Substitutions in a nanobody against a Mesorhizobium DUF982 protein

The surface this nanobody covers on its target, a DUF982 domain-containing protein from Mesorhizobium, takes in the N-terminal loop, neighbouring strands, and a loop and helix near the C-terminus. None of these binders has been made or assayed; all structures and binding effects are predictions.

Target sequence: MTAFMPVTLRFCDNKTMLVGSVADAAMALRHQWPDKTAPGYLEAARLVRLAVEGTCCPRPAFEAFREAARQQGILVAKPRSRAHEWLDAAASP

Starting nanobody, numbered sequentially rather than by an antibody scheme: QVQLQESGGGLVQPGSSLRLSCAASGFTSDFAYMHWVRQAPGKGPEWVSIISTRDGSTNYATSVKGRFSISRDNPSKTLYLQMNSLRPEDSAVYYCAREDYIYRGGGYYEYSGAYRGQGTQVTVSS

Modelled complex:
């Protein structure tokens, strides 16, 4: 039960999903992505599968997933606020 | 009006334990991610731990994993951080924070805002 700072995705069919774990990411990868052949998507899918199976490494998998979503423009921006920006800064390495 | 209030900080020796509390009032969200974040003088904020009120899942920063435990009392909705084996580098102001979501139907949860408290000082000193 590993939680991450969640992201919201909006897929090509306008469905949305809140993703805060590698299990959520595994489900999200099955939705309508713009390009399921992109190298970033394929790498995220590989890492998320390994993390769900318990073979390796939930944080790198979640990070690869978030980057794939960012590259394809499906991350939904949160409204700006001081608290959100402060919390987001805290979560950055 | 919504409010988060931390308590339980203090001055302790290395190796000691402390339990921080965060009381929440005025929140009407369906679900939240709750956090502990700490900030030492002259440094940026450092995320410490997270808990989901949806499924109770947790995570920790590598620097505290195995020593700190996040939990929430469901009836009182109070967030806790149990801090064991405290070290001088754990000295900081500790904040609780939350990100709230409202269910809008069809499986959709809408982000409704983020909030933080005033902080409680933890000092670990020989």
């Amino acid at each position: 039960m590993t939680a991450f700072m969640p992201v919201t995705l909006r897929f090509c069919d306008n469905k949305t999903m809140l993703v805060g774990s590698v299990a959520d990411a595994a489900m999200a990868l099955r939705h309508q992505w713009p390009d399921k052949t992109a190298p970033g998507y394929l790498e995220a899918a590989r890492l998320v599968r390994l993390a769900v199976e318990g073979t390796c490494c939930p944080r790198p998998a979640f990070e690869a997933f978030r980057e794939a979503a960012r590259q394809q423009g499906i991350l939904v921006a949160k409204p700006r606020s001081r608290a959100h920006e402060w919390l987001d800064a805290a979560a950055s390495p | 009006q919504v409010q988060l209030q931390e308590s339980g900080g203090g001055l302790v020796q290395p190796g000691s334990s402390l339990r921080l509390s965060c009381a929440a009032s005025g929140f009407t969200s369906d679900f939240a991610y709750m956090h502990w974040v700490r900030q030492a003088p002259g440094k940026g904020p450092e995320w410490v731990s997270i808990i989901s009120t949806r499924d109770g899942s947790t995570n920790y920063a590598t620097s505290v994993k195995g020593r700190f435990s996040i939990s929430r009392d469901n009836p009182s909705k109070t967030l806790y951080l149990q801090m064991n084996s405290l070290r001088p580098e754990d000295s900081a102001v500790y904040y609780c924070a939350r990100e709230d979501y409202i269910y809008r139907g069809g499986g959709y949860y809408e982000y409704s805002g983020a909030y933080r408290g005033q902080g409680t000082q933890v000092t670990v000193s020989s």

Initially, the binder's framework cups the target helix, CDR2 follows the N-terminal loop, and CDR1 and CDR3 reach the strands. Each design is built on the best so far, the template, and compared with it.

The first design changes binder Ile50 to Trp and Tyr111 to Trp. Ile50, in CDR2, rests on target Ala3 and Met5, and Tyr111, in CDR3, on target Lys78 and Pro79. With both engineered in, the target is predicted to find the binder a far looser partner. No reliable pose emerges, so crowding by either indole is only a guess.

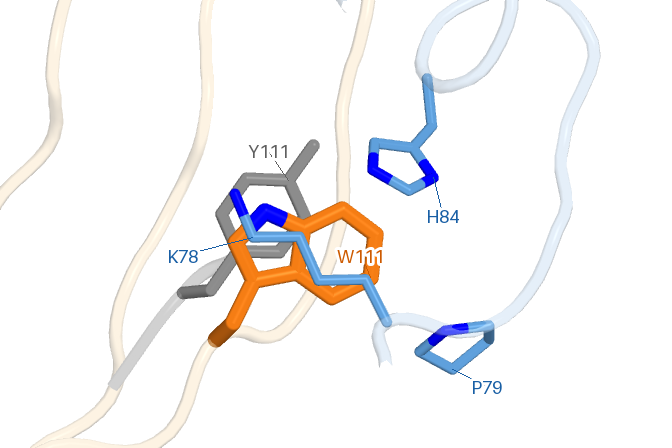
Binder Tyr111 to Trp, with the old side chain gray, the new one orange, and target Lys78, Pro79 and His84 blue. Only one of the repeated predictions is pictured each time, with dashes for its possible hydrogen bonds; the text goes by what most predictions agree on, which may be fewer bonds.

In CDR3, Tyr108 to Gly comes with Ala114 to Val. The tyrosine lies against target Thr16, the alanine against target Ala83 and His84. Predicted binding moves upward, and this becomes the template. Gly108 only grazes Thr16, while Val114 keeps both helix contacts and adds target Leu87; binder Ala97 also meets target Trp86. Fuller hydrophobic packing on the helix is a plausible reason, though either substitution could be responsible.

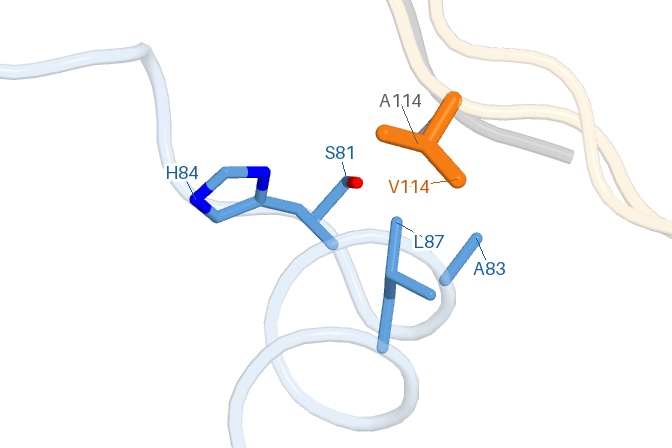
Binder Ala114 to Val beside target Ser81, Ala83, His84 and Leu87.

Next come Thr58 to Trp and Tyr111 to Ile. Thr58, in CDR2, shares a backbone hydrogen bond with target Ala3, and Tyr111 in this template also hydrogen-bonds to target His84. The pair decreases modelled affinity and is dropped. Trp58 loses the backbone bond and Ile111 finds no lasting contact, so both sites may contribute.

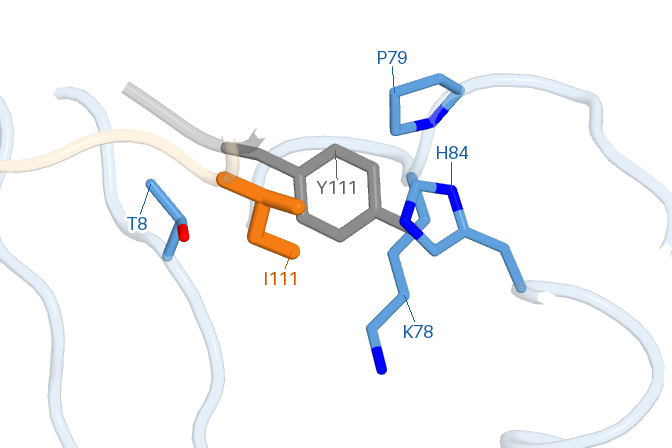
Binder Tyr111 to Ile with target Thr8, Lys78, Pro79 and His84.

Asn59 to Tyr alters a CDR2 residue that touches target Thr2 and hydrogen-bonds to the backbone of target Ala3. The target is expected to find this a much looser partner. The pose shifts: the ring lies on target Pro6, Leu18, Gly20 and Asp24, bonding to the last, while binder Ile50 and Ser57 lose N-terminal contacts. The new contacts apparently cannot repay the displacement of CDR2.

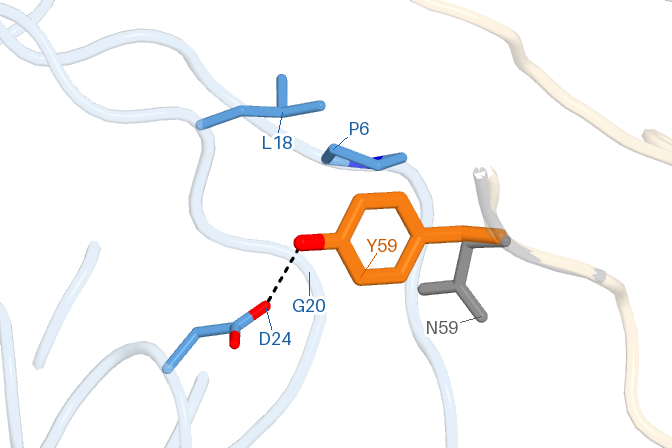
Binder Asn59 to Tyr near target Pro6, Leu18, Gly20 and Asp24, with the old binder laid onto the new pose.

Asn59 to Thr puts a short, branched side chain at the same site beside target Thr2 and Ala3. Computed binding heads sharply downward. Thr59 still bonds to the Ala3 backbone, but the Thr2 contact goes, as does the backbone bond from binder Thr58. Taken with the tyrosine result, this suggests that asparagine holds the two chains in alignment.

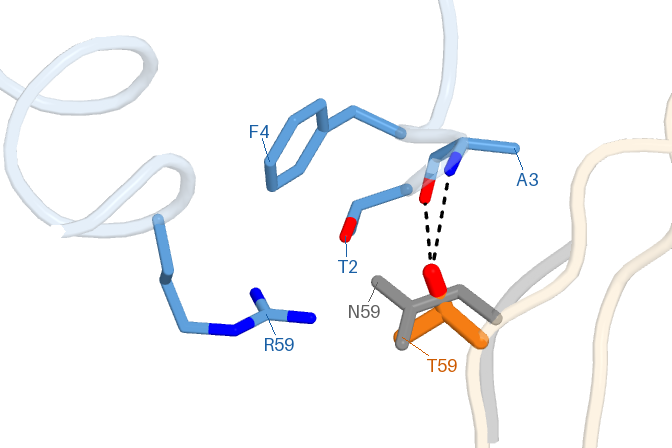
Binder Asn59 to Thr with target Thr2, Ala3, Phe4 and Arg59.

Ser57 to Val replaces a CDR2 residue lying against target Met1 and Ala3. The substitution greatly decreases predicted affinity. Valine touches the same two residues, so the contacts do not explain the loss.

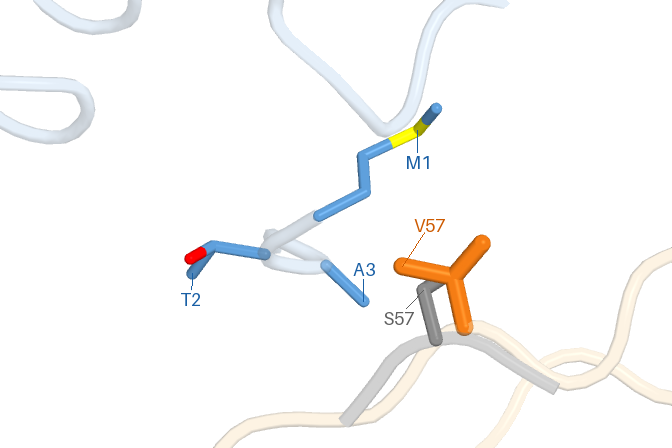
Binder Ser57 to Val beside target Met1, Thr2 and Ala3.

Another design combines Tyr111 to Arg with Val114 to Tyr. Between them, the old residues cover target Lys78, Pro79, Ala83, His84 and Leu87. The target is predicted to find the result a far looser partner. The complex cannot be modelled with confidence. Arginine near target Lys78 might be repelled, or tyrosine might crowd the helix, but both ideas are conjecture.

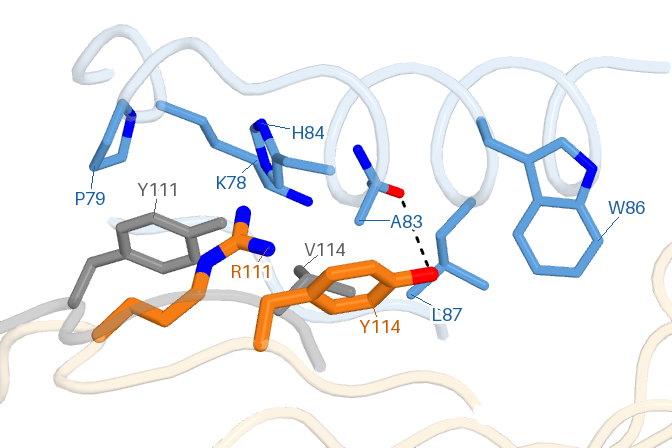
Binder Val114 to Tyr and Tyr111 to Arg with target Lys78, Pro79, Ala83, His84, Trp86 and Leu87.

Thr58 to Val swaps a hydroxyl for a methyl on the residue paired with target Ala3. Predicted binding shows essentially no movement, and the template keeps threonine. The backbone hydrogen bond survives, which suggests the hydroxyl matters little.

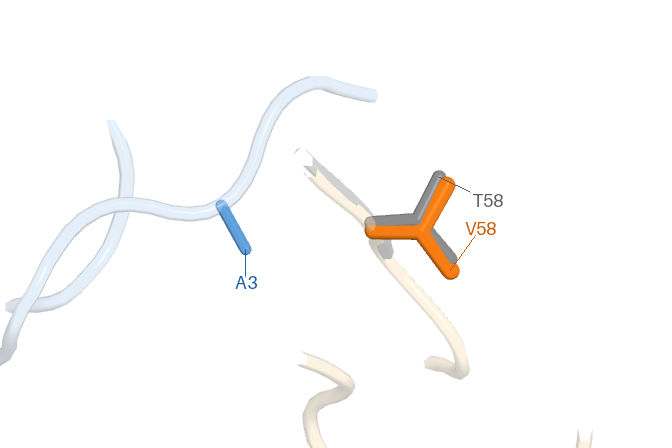
Binder Thr58 to Val next to target Ala3.

Phe31 to Val, in CDR1, is paired with Thr58 to Arg. Phe31 began on target Leu18 but has no stable contact in this template; Thr58 has its bond to target Ala3. Together they increase modelled affinity, giving a new template. Val31 just brushes Leu18, while Arg58 makes backbone hydrogen bonds with target Met1 as well as Ala3. Binder Arg54 gains a bond to the Leu18 backbone, although binder Asp55 now sits near the like-charged target Asp24. The added hydrogen bonding may explain the gain, but the two substitutions cannot be separated.

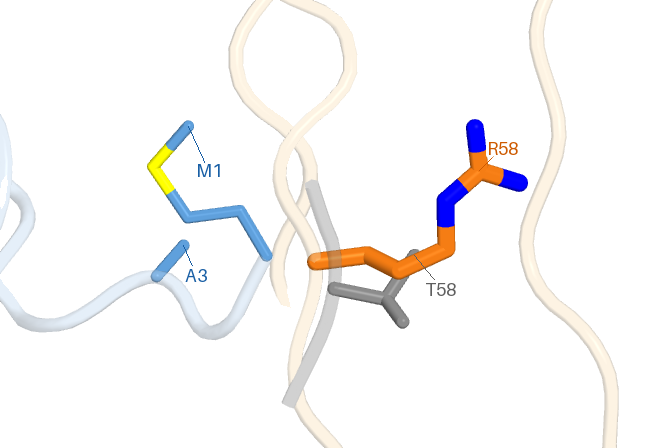
Binder Thr58 to Arg alongside target Met1 and Ala3.

Arg54 to Tyr comes with Tyr111 to Val. Besides its bond to target Leu18, Arg54 forms a salt bridge from CDR2 to target Asp24, while Tyr111 covers target Lys78 and Pro79. The target is expected to find this binder a much looser partner. Tyr54 hardly reaches either former partner, and Val111 keeps only Pro79. Losing the salt bridge is a likely cost, possibly compounded by thinner CDR3 packing.

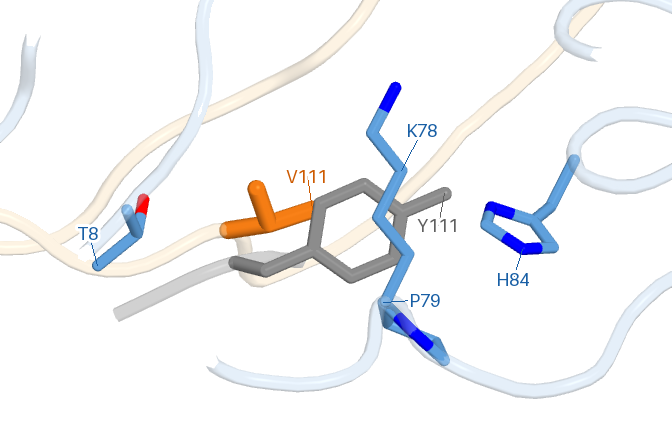
Binder Tyr111 to Val with target Thr8, Lys78, Pro79 and His84.

Tyr111 to Pro, on its own, replaces that same ring over target Lys78 and Pro79. The predicted direction is upward, and proline joins the template. It keeps both contacts and adds target Thr8 and Val76, while binder Glu110 gains a salt bridge to target Arg10 and contact with target Thr16. Some packing is lost, including binder Val114 on target Leu87. Proline restricts the backbone, and probably sets CDR3 in a shape that fits the strands.

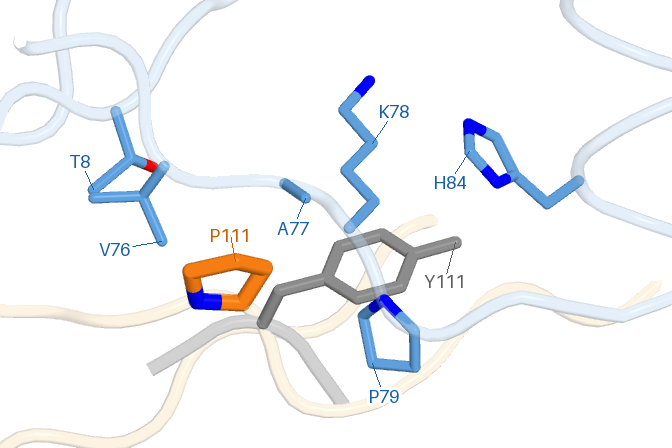
Binder Tyr111 to Pro among target Thr8, Val76, Lys78 and Pro79.

Ile50 to Val is combined with Gly113 to Asp. Ile50 sits on target Ala3 and Met5, and Gly113, in CDR3, skims target Pro79. The changes decrease computed affinity. Val50 loses Met5 and scarcely reaches Ala3, while Asp113 only grazes target His84. A poorly filled hydrophobic site or a charge without a firm partner could each account for this.

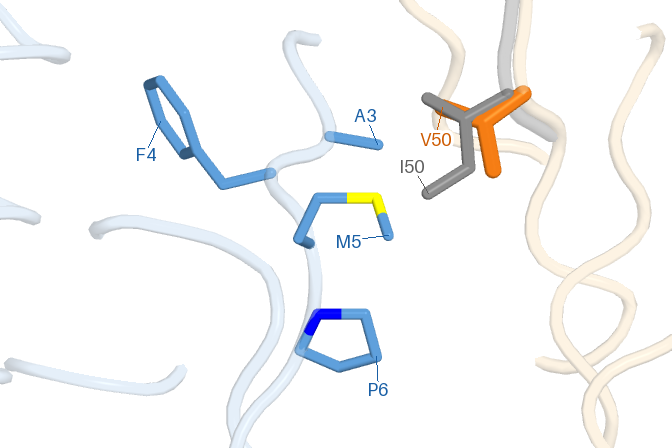
Binder Ile50 to Val facing target Ala3, Phe4, Met5 and Pro6.

Gly108 to Ala and Val114 to Ile each add a carbon. Gly108 lightly touches target Thr16, and Val114 rests on target Ala83 and His84. With both in place, the target is predicted to find a looser partner. Ala108 now presses on Thr16 and Ile114 adds target Lys78, but binder Gly107 loses its hydrogen bonds to Thr16. Glycine may permit the close backbone approach those bonds need, though the isoleucine could share the blame.

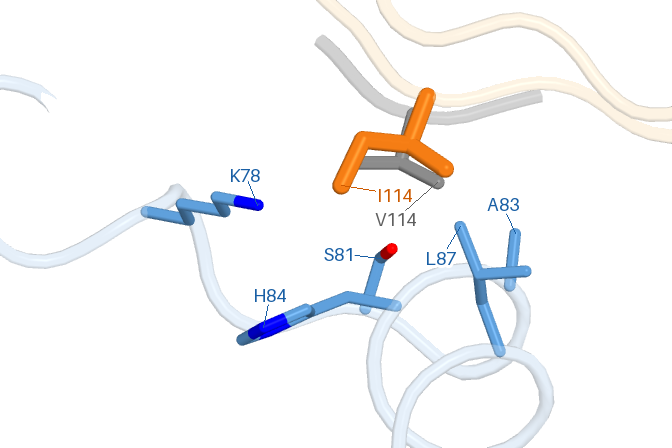
Binder Val114 to Ile with target Lys78, Ser81, Ala83, His84 and Leu87.

Ser57 to Leu and Val114 to Leu alter the contacts with target Met1 and Ala3 and with target Ala83 and His84, respectively. Modelled binding goes steeply downward. There is no trustworthy pose to interpret, although the result echoes that of valine at binder position 57.

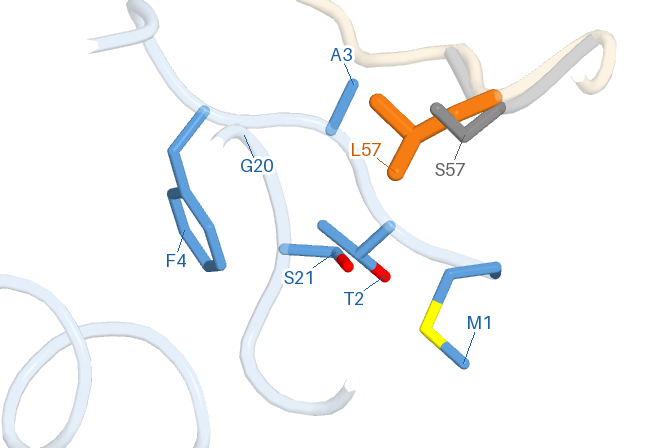
Binder Ser57 to Leu near target Met1, Thr2, Ala3 and Phe4, with the variant laid onto the template's pose.

Tyr33 to Arg accompanies Tyr109 to Arg. Tyr33, in CDR1, covers target Pro6, Leu18 and Gly20, while Tyr109, in CDR3, bonds through its backbone to target Thr16. The pair greatly decreases predicted affinity. The binder's placement is again uncertain; putting a charge on the nonpolar patch beneath Tyr33 is one possible cause.

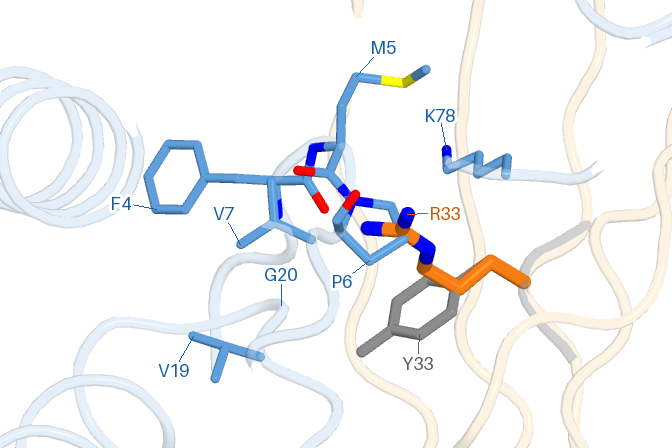
Binder Tyr33 to Arg near target Met5, Pro6, Val19 and Gly20, with the variant laid onto the template's pose.

Ile50 to Asn puts an amide in place of the hydrocarbon on target Ala3 and Met5. The target is expected to find this a far looser partner. Asn50 hydrogen-bonds to the backbone of target Phe4, but the pose shifts and binder Ser57 leaves target Met1 and Ala3. The site seems to need a nonpolar side chain of about isoleucine's size.

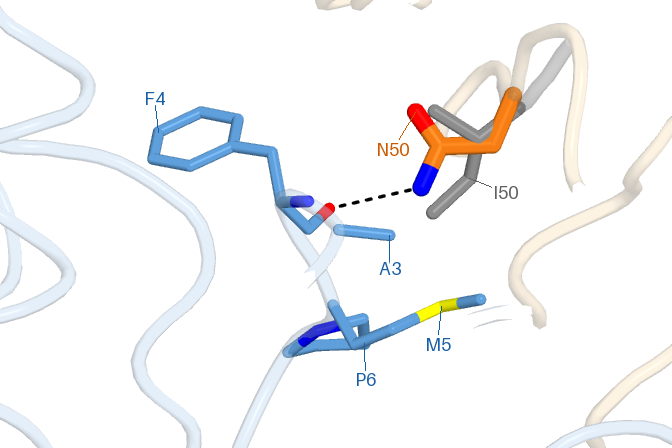
Binder Ile50 to Asn with target Ala3, Phe4, Met5 and Pro6.

The best design overall carries Phe31 to Val, Thr58 to Arg, Tyr108 to Gly, Tyr111 to Pro and Ala114 to Val. It is predicted to bind far better than the start, with a confidently modelled interface.

Final sequence: QVQLQESGGGLVQPGSSLRLSCAASGFTSDVAYMHWVRQAPGKGPEWVSIISTRDGSRNYATSVKGRFSISRDNPSKTLYLQMNSLRPEDSAVYYCAREDYIYRGGGGYEPSGVYRGQGTQVTVSS

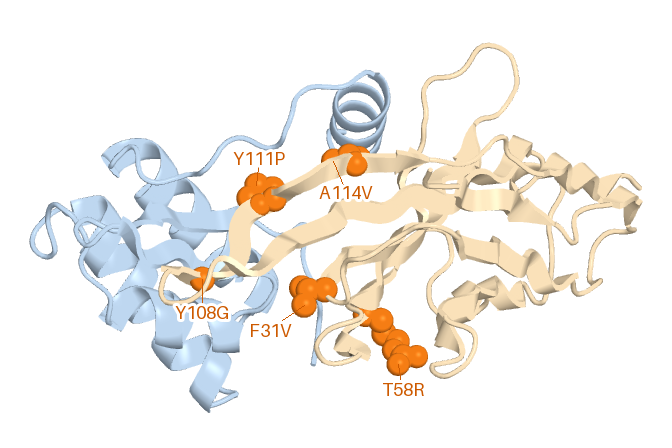
The final complex, with the target pale blue, the binder pale orange, and side chains that differ from the start as orange spheres.

Along this target's N-terminal loop, the predictions favor a CDR2 that pairs backbone to backbone, with small Ser57, the Asn59 amide, aliphatic Ile50, and a residue at 58 that preserves the pairing, as arginine does. Nearby, they favor keeping aromatic Tyr33 over target Pro6 and Leu18, and positive Arg54 opposite target Asp24, although both were changed only in pairs. In CDR3, the favored combination is glycine at 108 beside target Thr16, proline at 111 with Glu110 reaching target Arg10, and a modest hydrophobic residue such as valine at 114. Framework Val37, Pro45, Trp47 and Tyr95 enclose target Trp86 and Ala90, but were never varied.

The predictions disfavor enlarging binder Ser57, replacing Asn59 with tyrosine or threonine, and making position 50 polar. Less directly, they argue against resizing Ile50, exceeding valine at 114, or gaining side-chain contact at the expense of backbone hydrogen bonds.